# Design review: a minibinder against a Xanthomonadaceae RraB domain

The target was a regulator of ribonuclease activity B (RraB) domain-containing protein from Xanthomonadaceae, possibly a single domain of it.

Target sequence: MITKEMMQAFFSDTRQKNIEAGESWSIDEVCRWSYFFVDEDGEALLPVAQHMESLGYTVVGITEPDGEEDPFFYLQVDKLEQHTPESLQARVEALYAIAEQFEIADYDGMNVVAA

Starting binder, 68 residues: NNGRYVAVAIERDGSVWMRPLDPDAPGFEERLRRIIEKDLALGALVMVIDYDEDTKELDHLYFSPDDQ

Modelled complex:
């Protein structure tokens, strides 16, 4: 679970890091957001991929486990969108609910990069 | 109910990945250590965000590959 307070910290840290690195993009603008669902059975992720595609996400693909302590396949879905800490929190709650609906192991996290 | 929340933020190649960890799961400390070690070895900056809902304390712990 990622709390609202942690989301606010995530935005603040990313803003600061981008300034220090001289990056031209801002987390507060439209960005490419990636969301990751995980399961130990890669085939269990296929229905989730279809569902997310029907909701307007771009299905990037499913990545095999790295072979270390992480036994999970990762389903990545992308969307170009803008978030605030509050809207991202609401998105995350909806993604956890989808993971529960399809009975997969978890919604694991997100990635953000320039659009 | 535990009231503690942990996430890692991993920064590399112009992108930022954030993922939650369950601090109450068996093996949490080892899993966190391995995530930090693995990503630092790949040249990423790792930030650990640690939030205590009961005290409202939020801590950032930064790990940089340049400090290895």
């Amino acid at each position: 679970m990622i709390t609202k307070e942690m989301m606010q910290a995530f935005f603040s840290d990313t803003r600061q890091k981008n300034i220090e690195a001289g990056e031209s993009w801002s987390i507060d603008e439209v960005c490419r957001w990636s969301y990751f669902f995980v399961d130990e059975d890669g085939e269990a992720l296929l229905p989730v991929a279809q569902h997310m595609e029907s909701l307007g996400y771009t299905v990037v693909g499913i990545t095999e486990p790295d072979g270390e302590e992480d036994p999970f396949f990762y389903l990545q879905v992308d969307k170009l969108e803008q978030h605030t800490p509050e809207s991202l929190q609401a998105r995350v709650e909806a993604l956890y609910a989808i993971a529960e609906q399809f009975e997969i192991a978890d919604y694991d996290g997100m990635n953000v990069v320039a659009a | 109910n535990n009231g503690r929340y942990v996430a890692v933020a991993i920064e590399r190649d112009g992108s930022v990945w954030m993922r939650p960890l369950d601090p109450d799961a068996p093996g949490f400390e080892e899993r966190l250590r391995r995530i930090i070690e693995k990503d630092l070895a790949l040249g990423a900056l790792v930030m650990v965000i640690d939030y205590d809902e009961d005290t409202k304390e939020l801590d950032h712990l930064y790990f940089s590959p340049d400090d290895q």

The site combined the target's N-terminus and first helix, including Ile2, Met6, Phe10 and Asp13, with a strand running from Asp108 to Val113. The binder's second strand paired with that strand through backbone hydrogen bonds, while its third and fourth strands lay against the helix.

All structures and outcomes here were computed predictions, not laboratory measurements. Every edit was made in the binder, and each mutant was compared with the current lead, initially the starting design.

## 1. Positions 11, 20 and 51

This mutant changed glutamate 11 to proline, proline 20 to phenylalanine and tyrosine 51 to phenylalanine. Glu11 had no lasting contact, Pro20 rested on target Ile2, and Tyr51 covered target Thr3, Glu5 and Met6, hydrogen-bonding to Glu5.

Following these edits, the predicted complex was less stable. Phe20 reached further, to target residues including Val92, Tyr96 and Tyr107, but binder Met18 lost target Ile2, and Phe51 lacked the hydrogen bond. Proline, which has no backbone NH, may also have disturbed the first strand.

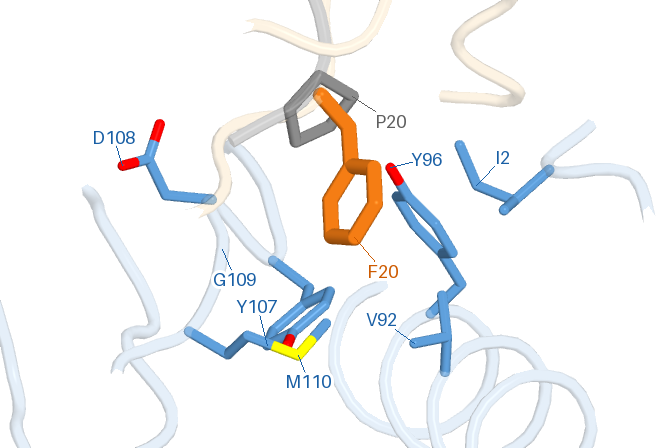
Proline 20 to phenylalanine, with the old side chain gray, the new one orange, and target residues including Ile2, Val92 and Tyr96 blue. Throughout, dashed lines are the polar contacts of just the one model drawn; the discussion ignores those that don't recur across predictions.

## 2. Positions 15, 49 and 51

The edits were serine 15 to alanine, isoleucine 49 to lysine and tyrosine 51 to glutamine. Ser15 had touched target Val113, while Ile49 and Tyr51 shared target Met6.

Predicted binding deteriorated. The binder shifted, with Lys49 forming a salt bridge to target Asp13 and Gln51 hydrogen-bonding to target Thr3, while binder Met47 and Leu58 lost their packing against the helix. The polar gains probably did not repay that loss.

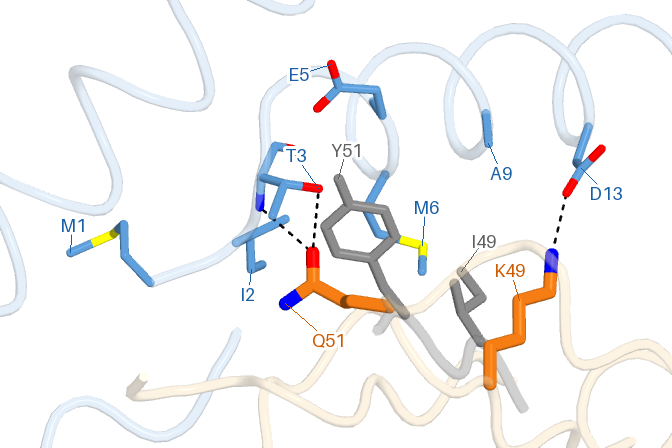
Tyrosine 51 to glutamine and isoleucine 49 to lysine, near target Thr3, Met6 and Asp13.

## 3. Positions 7, 31 and 38

This mutant combined alanine 7 to leucine, arginine 31 to histidine and lysine 38 to alanine. Ala7 had grazed target Met6. On the binder's helix, Arg31 had grazed target Asp108 and Lys38 had formed a salt bridge with target Asp66.

Bearing these substitutions, the binder was expected to bind with about unchanged strength. None of the new residues held a contact, suggesting that the Asp66 bridge was dispensable.

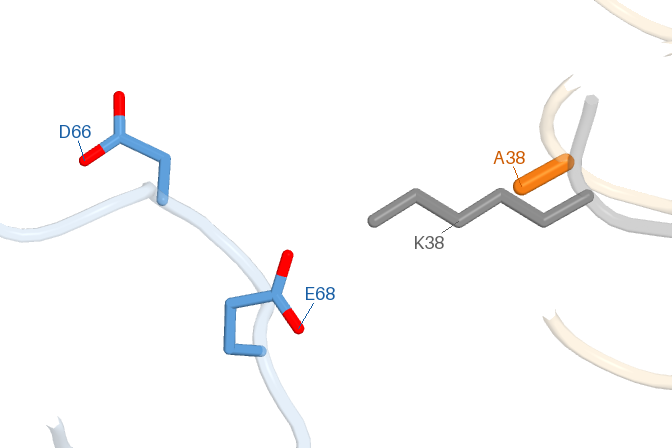
Lysine 38 to alanine, near target Asp66 and Glu68.

## 4. Positions 11, 20 and 58

The edits were glutamate 11 to glycine, proline 20 to arginine and leucine 58 to valine. Glu11 had no regular partner, Pro20 met target Ile2, and Leu58 lay against target Glu5 and Ala9.

Judged against the current lead, they conferred diminished predicted binding. No reliable pose emerged, so contacts could not explain why. A flexible glycine within a strand and a charge beside Ile2 were both plausible liabilities.

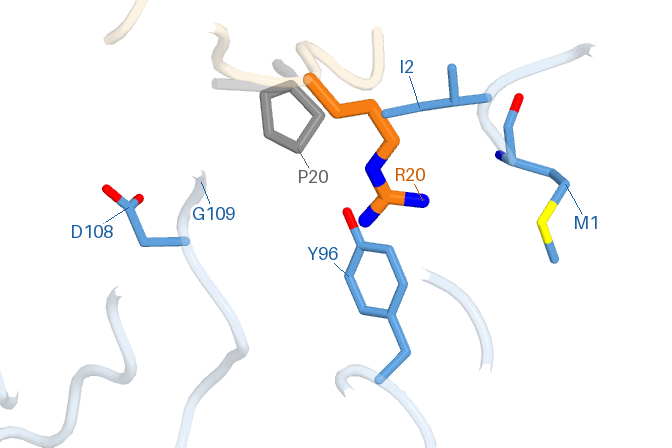
Proline 20 to arginine, near target Ile2, Tyr96 and Asp108.

## 5. Position 10

The sole edit was isoleucine 10 to tyrosine, at a first-strand position with no persistent target contact.

The model left the interface about as strong as before. Tyr10 reached target Lys17 and contacts appeared elsewhere, but these apparently added little, and the edit was not kept.

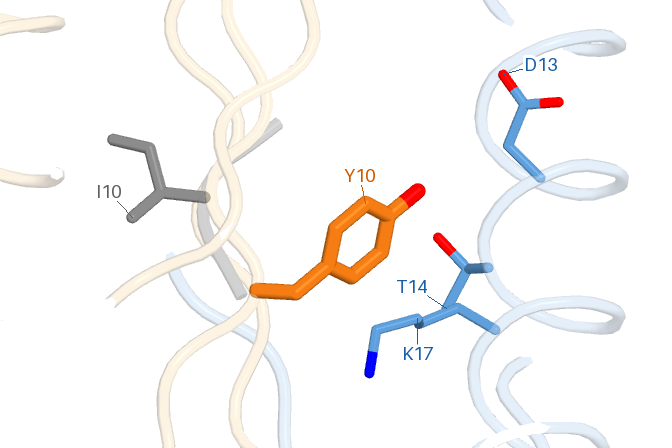
Isoleucine 10 to tyrosine near target Asp13, Thr14 and Lys17, with the old binder overlaid on the new pose.

## 6. Position 38

Changing lysine 38 to histidine replaced the salt-bridge partner of target Asp66.

This mutant was predicted to bind much like the current lead, which stayed. His38 made no lasting contact. As in mutant 3, the bridge seemed worth little, as is common for charge pairs exposed to water.

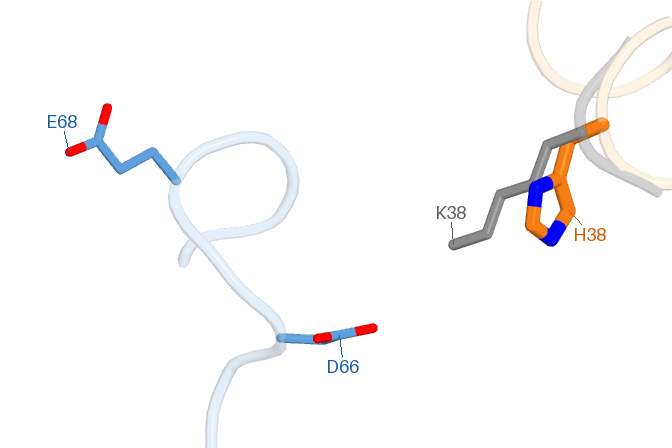
Lysine 38 to histidine, near target Asp66 and Glu68.

## 7. Positions 19, 51 and 62

This mutant changed arginine 19 to methionine, tyrosine 51 to alanine and tyrosine 62 to histidine. Arg19 had paired with target Asp108, Tyr51 had covered the start of the target helix, and Tyr62 had hydrogen-bonded to target Asp13.

Following these edits, the modelled complex was far less stable, and the binder could not be placed with confidence. Removing a charge pair and an aromatic cover together may have loosened both sides of the site.

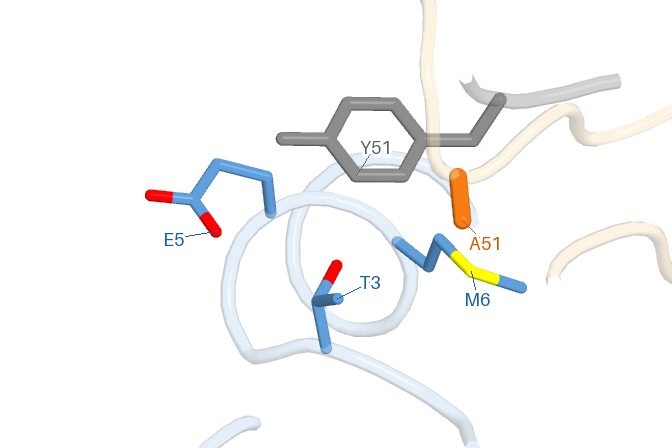
Tyrosine 51 to alanine, near target Thr3, Glu5 and Met6.

## 8. Positions 31, 38 and 49

The edits were arginine 31 to lysine, lysine 38 to tyrosine and isoleucine 49 to leucine. The old residues had, respectively, brushed target Asp108, paired with Asp66 and leaned on Met6.

Predicted binding held steady, so the current lead remained. Lys31 bridged to target Asp108 and Leu49 added target Ala9, while the Asp66 bridge disappeared and binder Leu58 lost target Glu5. These exchanges were probably minor or offsetting.

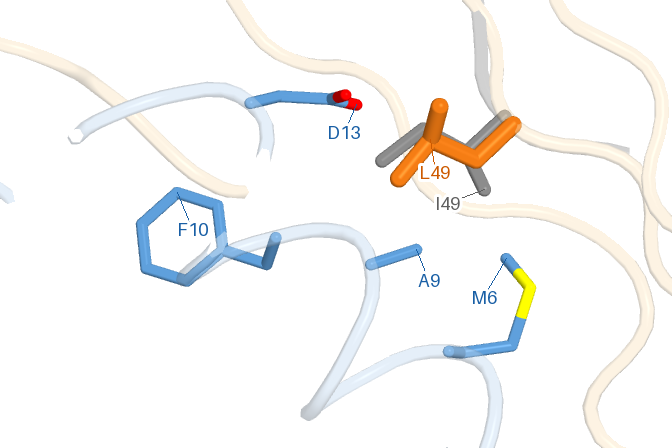
Isoleucine 49 to leucine, near target Met6, Ala9 and Phe10.

## 9. Position 18

The edit was methionine 18 to leucine, in the pairing strand. Met18 had nestled among target Ile2, Met6, Phe10 and Met110, with a backbone hydrogen bond to Met110.

Bearing this substitution, the binder was predicted to bind more strongly and became the current lead. Leu18 gave up Met6 but kept the rest, and binder Trp17 gained a backbone hydrogen bond to target Asn111. The shorter, less flexible leucine may have let the strands settle together better.

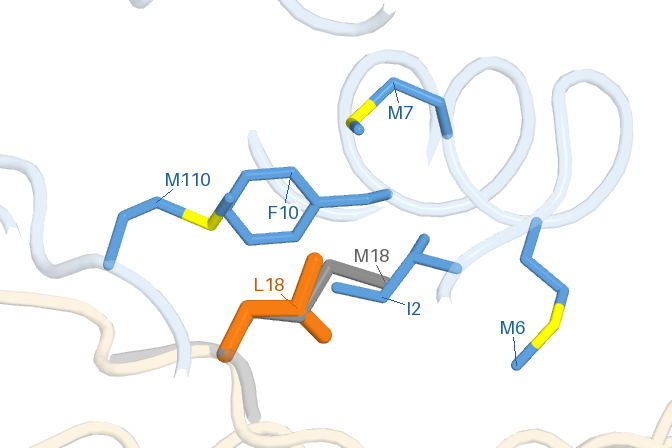
Methionine 18 to leucine, among target Ile2, Met6, Phe10 and Met110.

## 10. Positions 10, 51 and 60

This mutant combined isoleucine 10 to tyrosine, tyrosine 51 to phenylalanine and histidine 60 to isoleucine. Ile10 had no regular partner, while Tyr51 and His60 hydrogen-bonded to target Glu5 and Asp13, respectively.

Against the current lead, the edits conferred improved predicted binding, and all were carried forward. Both hydrogen bonds vanished, but Phe51 kept its packing. Ile60 only brushed target Ala9, and Tyr10 held no contact. Elsewhere, binder Ala9 met target Phe10 and binder Val16 met target Thr14. Better packing may have outweighed the polar losses, though no single edit could be credited.

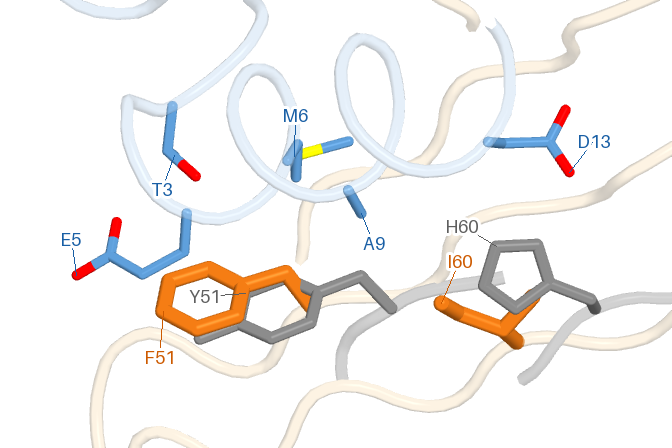
Tyrosine 51 to phenylalanine and histidine 60 to isoleucine, near target Glu5, Met6, Ala9 and Asp13.

## 11. Positions 6, 15 and 17

The edits were valine 6 to serine, serine 15 to glutamine and tryptophan 17 to asparagine. Val6 had grazed target Met6, Ser15 had touched target Asn111, and Trp17 had lain across target Phe36 and Asn111.

The model indicated a greatly weakened interface. Ser6 still grazed Met6 and Gln15 met target Val113. Asn17 hydrogen-bonded to the backbone of target Met110 but no longer reached Phe36, making the loss of the broad indole ring a likely cause.

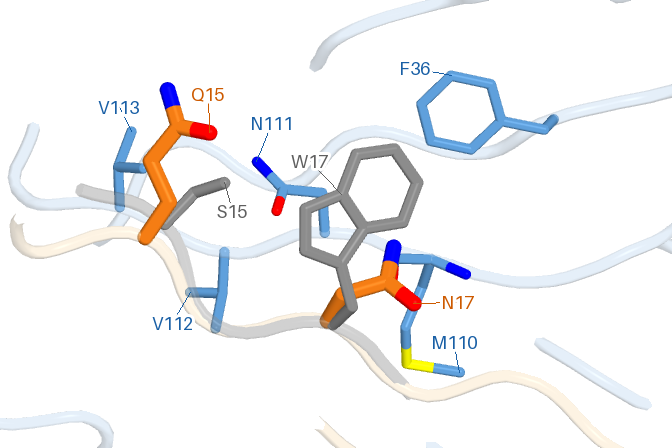
Tryptophan 17 to asparagine and serine 15 to glutamine, near target Phe36, Asn111 and Val113.

## 12. Positions 6, 31 and 54

This mutant changed valine 6 to alanine, arginine 31 to lysine and, in a loop, aspartate 54 to lysine. In the current lead, Val6 skimmed target Met6 and the others held no contact.

It was predicted to bind more tightly and became the current lead. Lys31 bridged to target Asp108, Ala6 skimmed target Ile2 and Met6, and Lys54 stayed free. Binder Tyr5 left the target's N-terminal region, while binder Val8 gained target Phe10 and binder Tyr10 hydrogen-bonded to target Asp13 and the Thr14 backbone. Because the same bridge accompanied no gain in mutant 8, resettling of the first strand may have contributed.

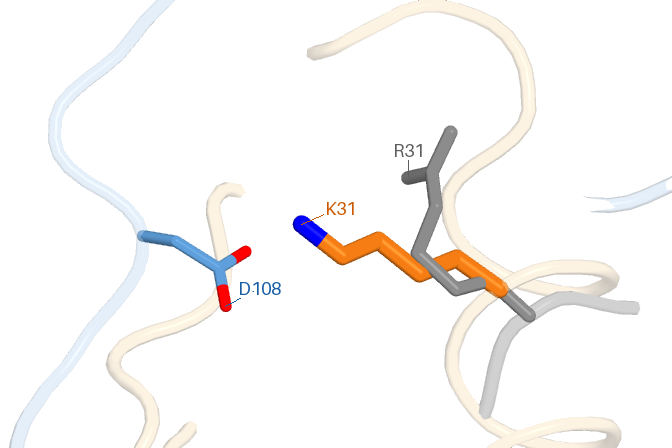
Arginine 31 to lysine, beside target Asp108.

## 13. Positions 6, 17 and 49

The edits were alanine 6 to valine, tryptophan 17 to tyrosine and isoleucine 49 to valine. Ala6 had made only glancing contacts, Trp17 had covered target Phe36, Met110 and Asn111, and Ile49 had touched target Met6 and Phe10.

Following these edits, the predicted complex was far less stable, with no dependable pose. Earlier leads had tolerated Val6, so suspicion fell on the smaller side chains at 17 and 49, though neither was isolated.

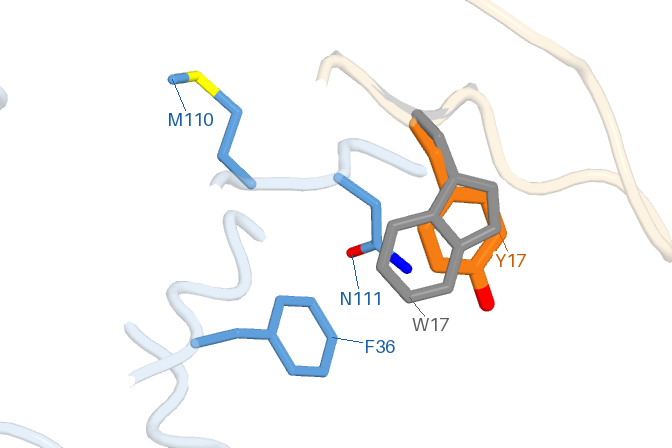
Tryptophan 17 to tyrosine, near target Phe36, Met110 and Asn111.

## 14. Positions 3, 39 and 53

This mutant combined glycine 3 to leucine and glutamate 53 to proline, both in loops, with aspartate 39 to asparagine in the helix. Only Glu53 had a regular contact, with target Thr3.

Computed binding improved, and the mutant became the current lead. None of the new residues engaged the target, but binder Arg19 regained target Asp108 and binder Leu58 regained target Glu5. The effect was presumably indirect, perhaps through a stiffer loop or less negative charge facing an acidic target.

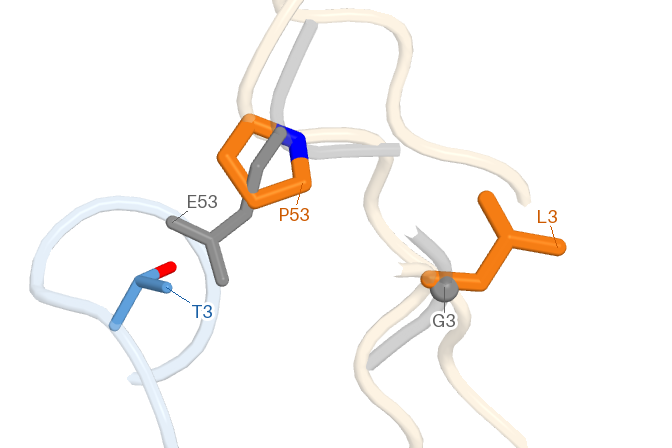
Glutamate 53 to proline and glycine 3 to leucine, with target Thr3.

## 15. Positions 17, 49 and 62

The edits were tryptophan 17 to arginine, isoleucine 49 to leucine and tyrosine 62 to histidine. Trp17 had covered target Phe36, Met110 and Asn111, Ile49 had met target Met6, and Tyr62 had hydrogen-bonded to target Asp13 and Lys17.

Bearing these substitutions, the binder was expected to bind far less strongly. Arg17 lost Met110, His62 made neither hydrogen bond, and binder Arg19 lost its salt bridge. Leu49 kept Met6 and had been tolerated in mutant 8, so the two aromatic replacements were likelier causes.

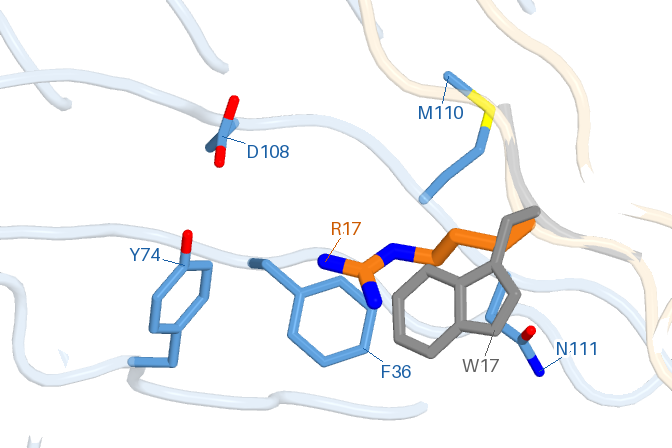
Tryptophan 17 to arginine, near target Phe36, Met110 and Asn111.

## 16. Position 19

The lone edit was arginine 19 to proline, at the pairing-strand position that bridged to target Asp108.

Judged against the current lead, it conferred greatly diminished predicted binding. Pro19 merely brushed target Gly109, the pose moved, and binder Arg4, Val8 and Ser15 lost packing contacts. Such widespread losses suggested that proline distorted the strand as well as removing the charge.

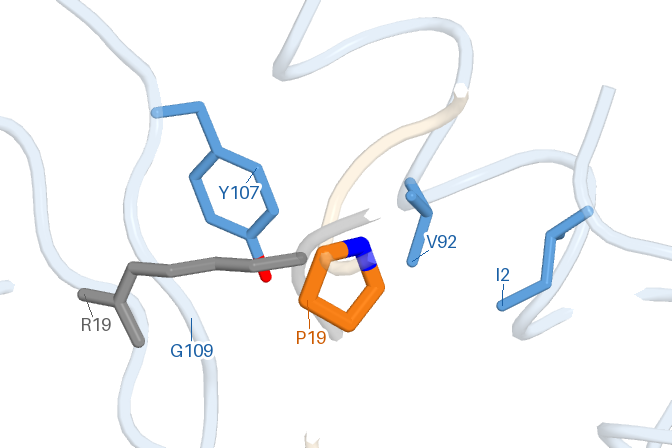
Arginine 19 to proline near target Ile2, Tyr107 and Gly109, with the old binder overlaid on the new pose.

## 17. Positions 18, 47 and 67

This mutant changed leucine 18 to methionine, methionine 47 to phenylalanine and aspartate 67 to glutamate. Leu18 had sat among target Ile2, Met7, Phe10 and Met110, Met47 had touched target Asp13, and Asp67 had no partner.

The modelled interface weakened sharply. Met18 lost Ile2, Phe47 scarcely met Asp13, and Glu67 stayed free. Binder Tyr10 also lost Asp13, although the two chains' N-termini gained contacts. Reversing mutant 9 probably cost something, and the rigid ring at 47 may have displaced Tyr10.

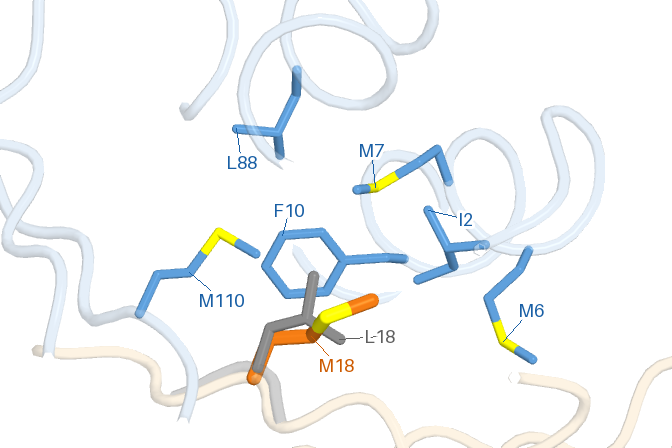
Leucine 18 to methionine, among target Ile2, Met7, Phe10 and Met110.

## 18. Positions 8, 14 and 51

The edits were valine 8 to leucine, glycine 14 to tyrosine and phenylalanine 51 to arginine. Val8 had rested on target Phe10, Gly14 had skimmed target Glu23, Trp25 and Val113, and Phe51 had covered target Thr3, Glu5 and Met6.

This mutant was predicted to bind far more loosely and gave no trustworthy pose. Crowding at 8 or 14, or a charge over Met6, could each have contributed.

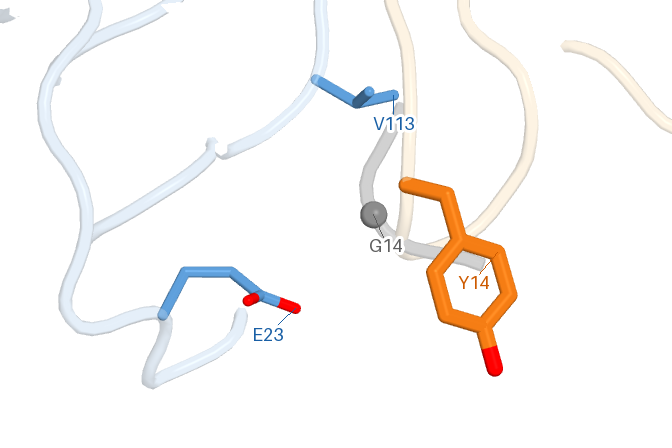
Glycine 14 to tyrosine, near target Glu23 and Val113.

## The resulting design and the target's preferences

Mutant 14 was the best overall, with far better predicted binding than the start and a confidently modelled interface. It carried the edits of mutants 9, 10, 12 and 14.

Final sequence: NNLRYAAVAYERDGSVWLRPLDPDAPGFEEKLRRIIEKNLALGALVMVIDFDPKTKELDILYFSPDDQ

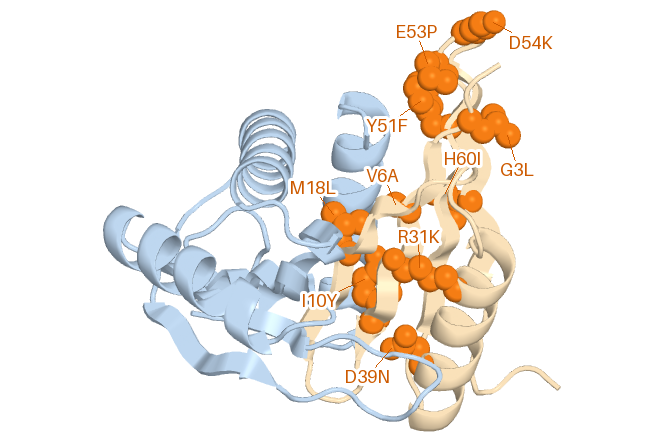
The whole final complex, with the target pale blue, the binder pale orange and side chains that differ from the start as orange spheres.

The predictions favored an undisturbed pairing strand, with binder Val16 and Leu18 hydrogen-bonded to the backbone of target Val112 and Met110. Leucine at 18, facing target Ile2, Met7 and Phe10, was the only gain traced to one edit. Tryptophan appeared to suit 17, over target Phe36: every mutant replacing it fared far worse, though each carried other edits.

Along the target helix, the predictions favored hydrophobic side chains at binder positions 8, 49, 51 and 58, with tyrosines at 10 and 62 hydrogen-bonding to target Asp13. The best design also placed Arg19 and Lys31 against target Asp108, whereas a bridge to target Asp66 appeared optional. The predictions argued most directly against proline at 19 and, from combined edits only, against small or polar residues at 51, lysine at 49, histidine at 62 and added bulk at 14, 20 or 47.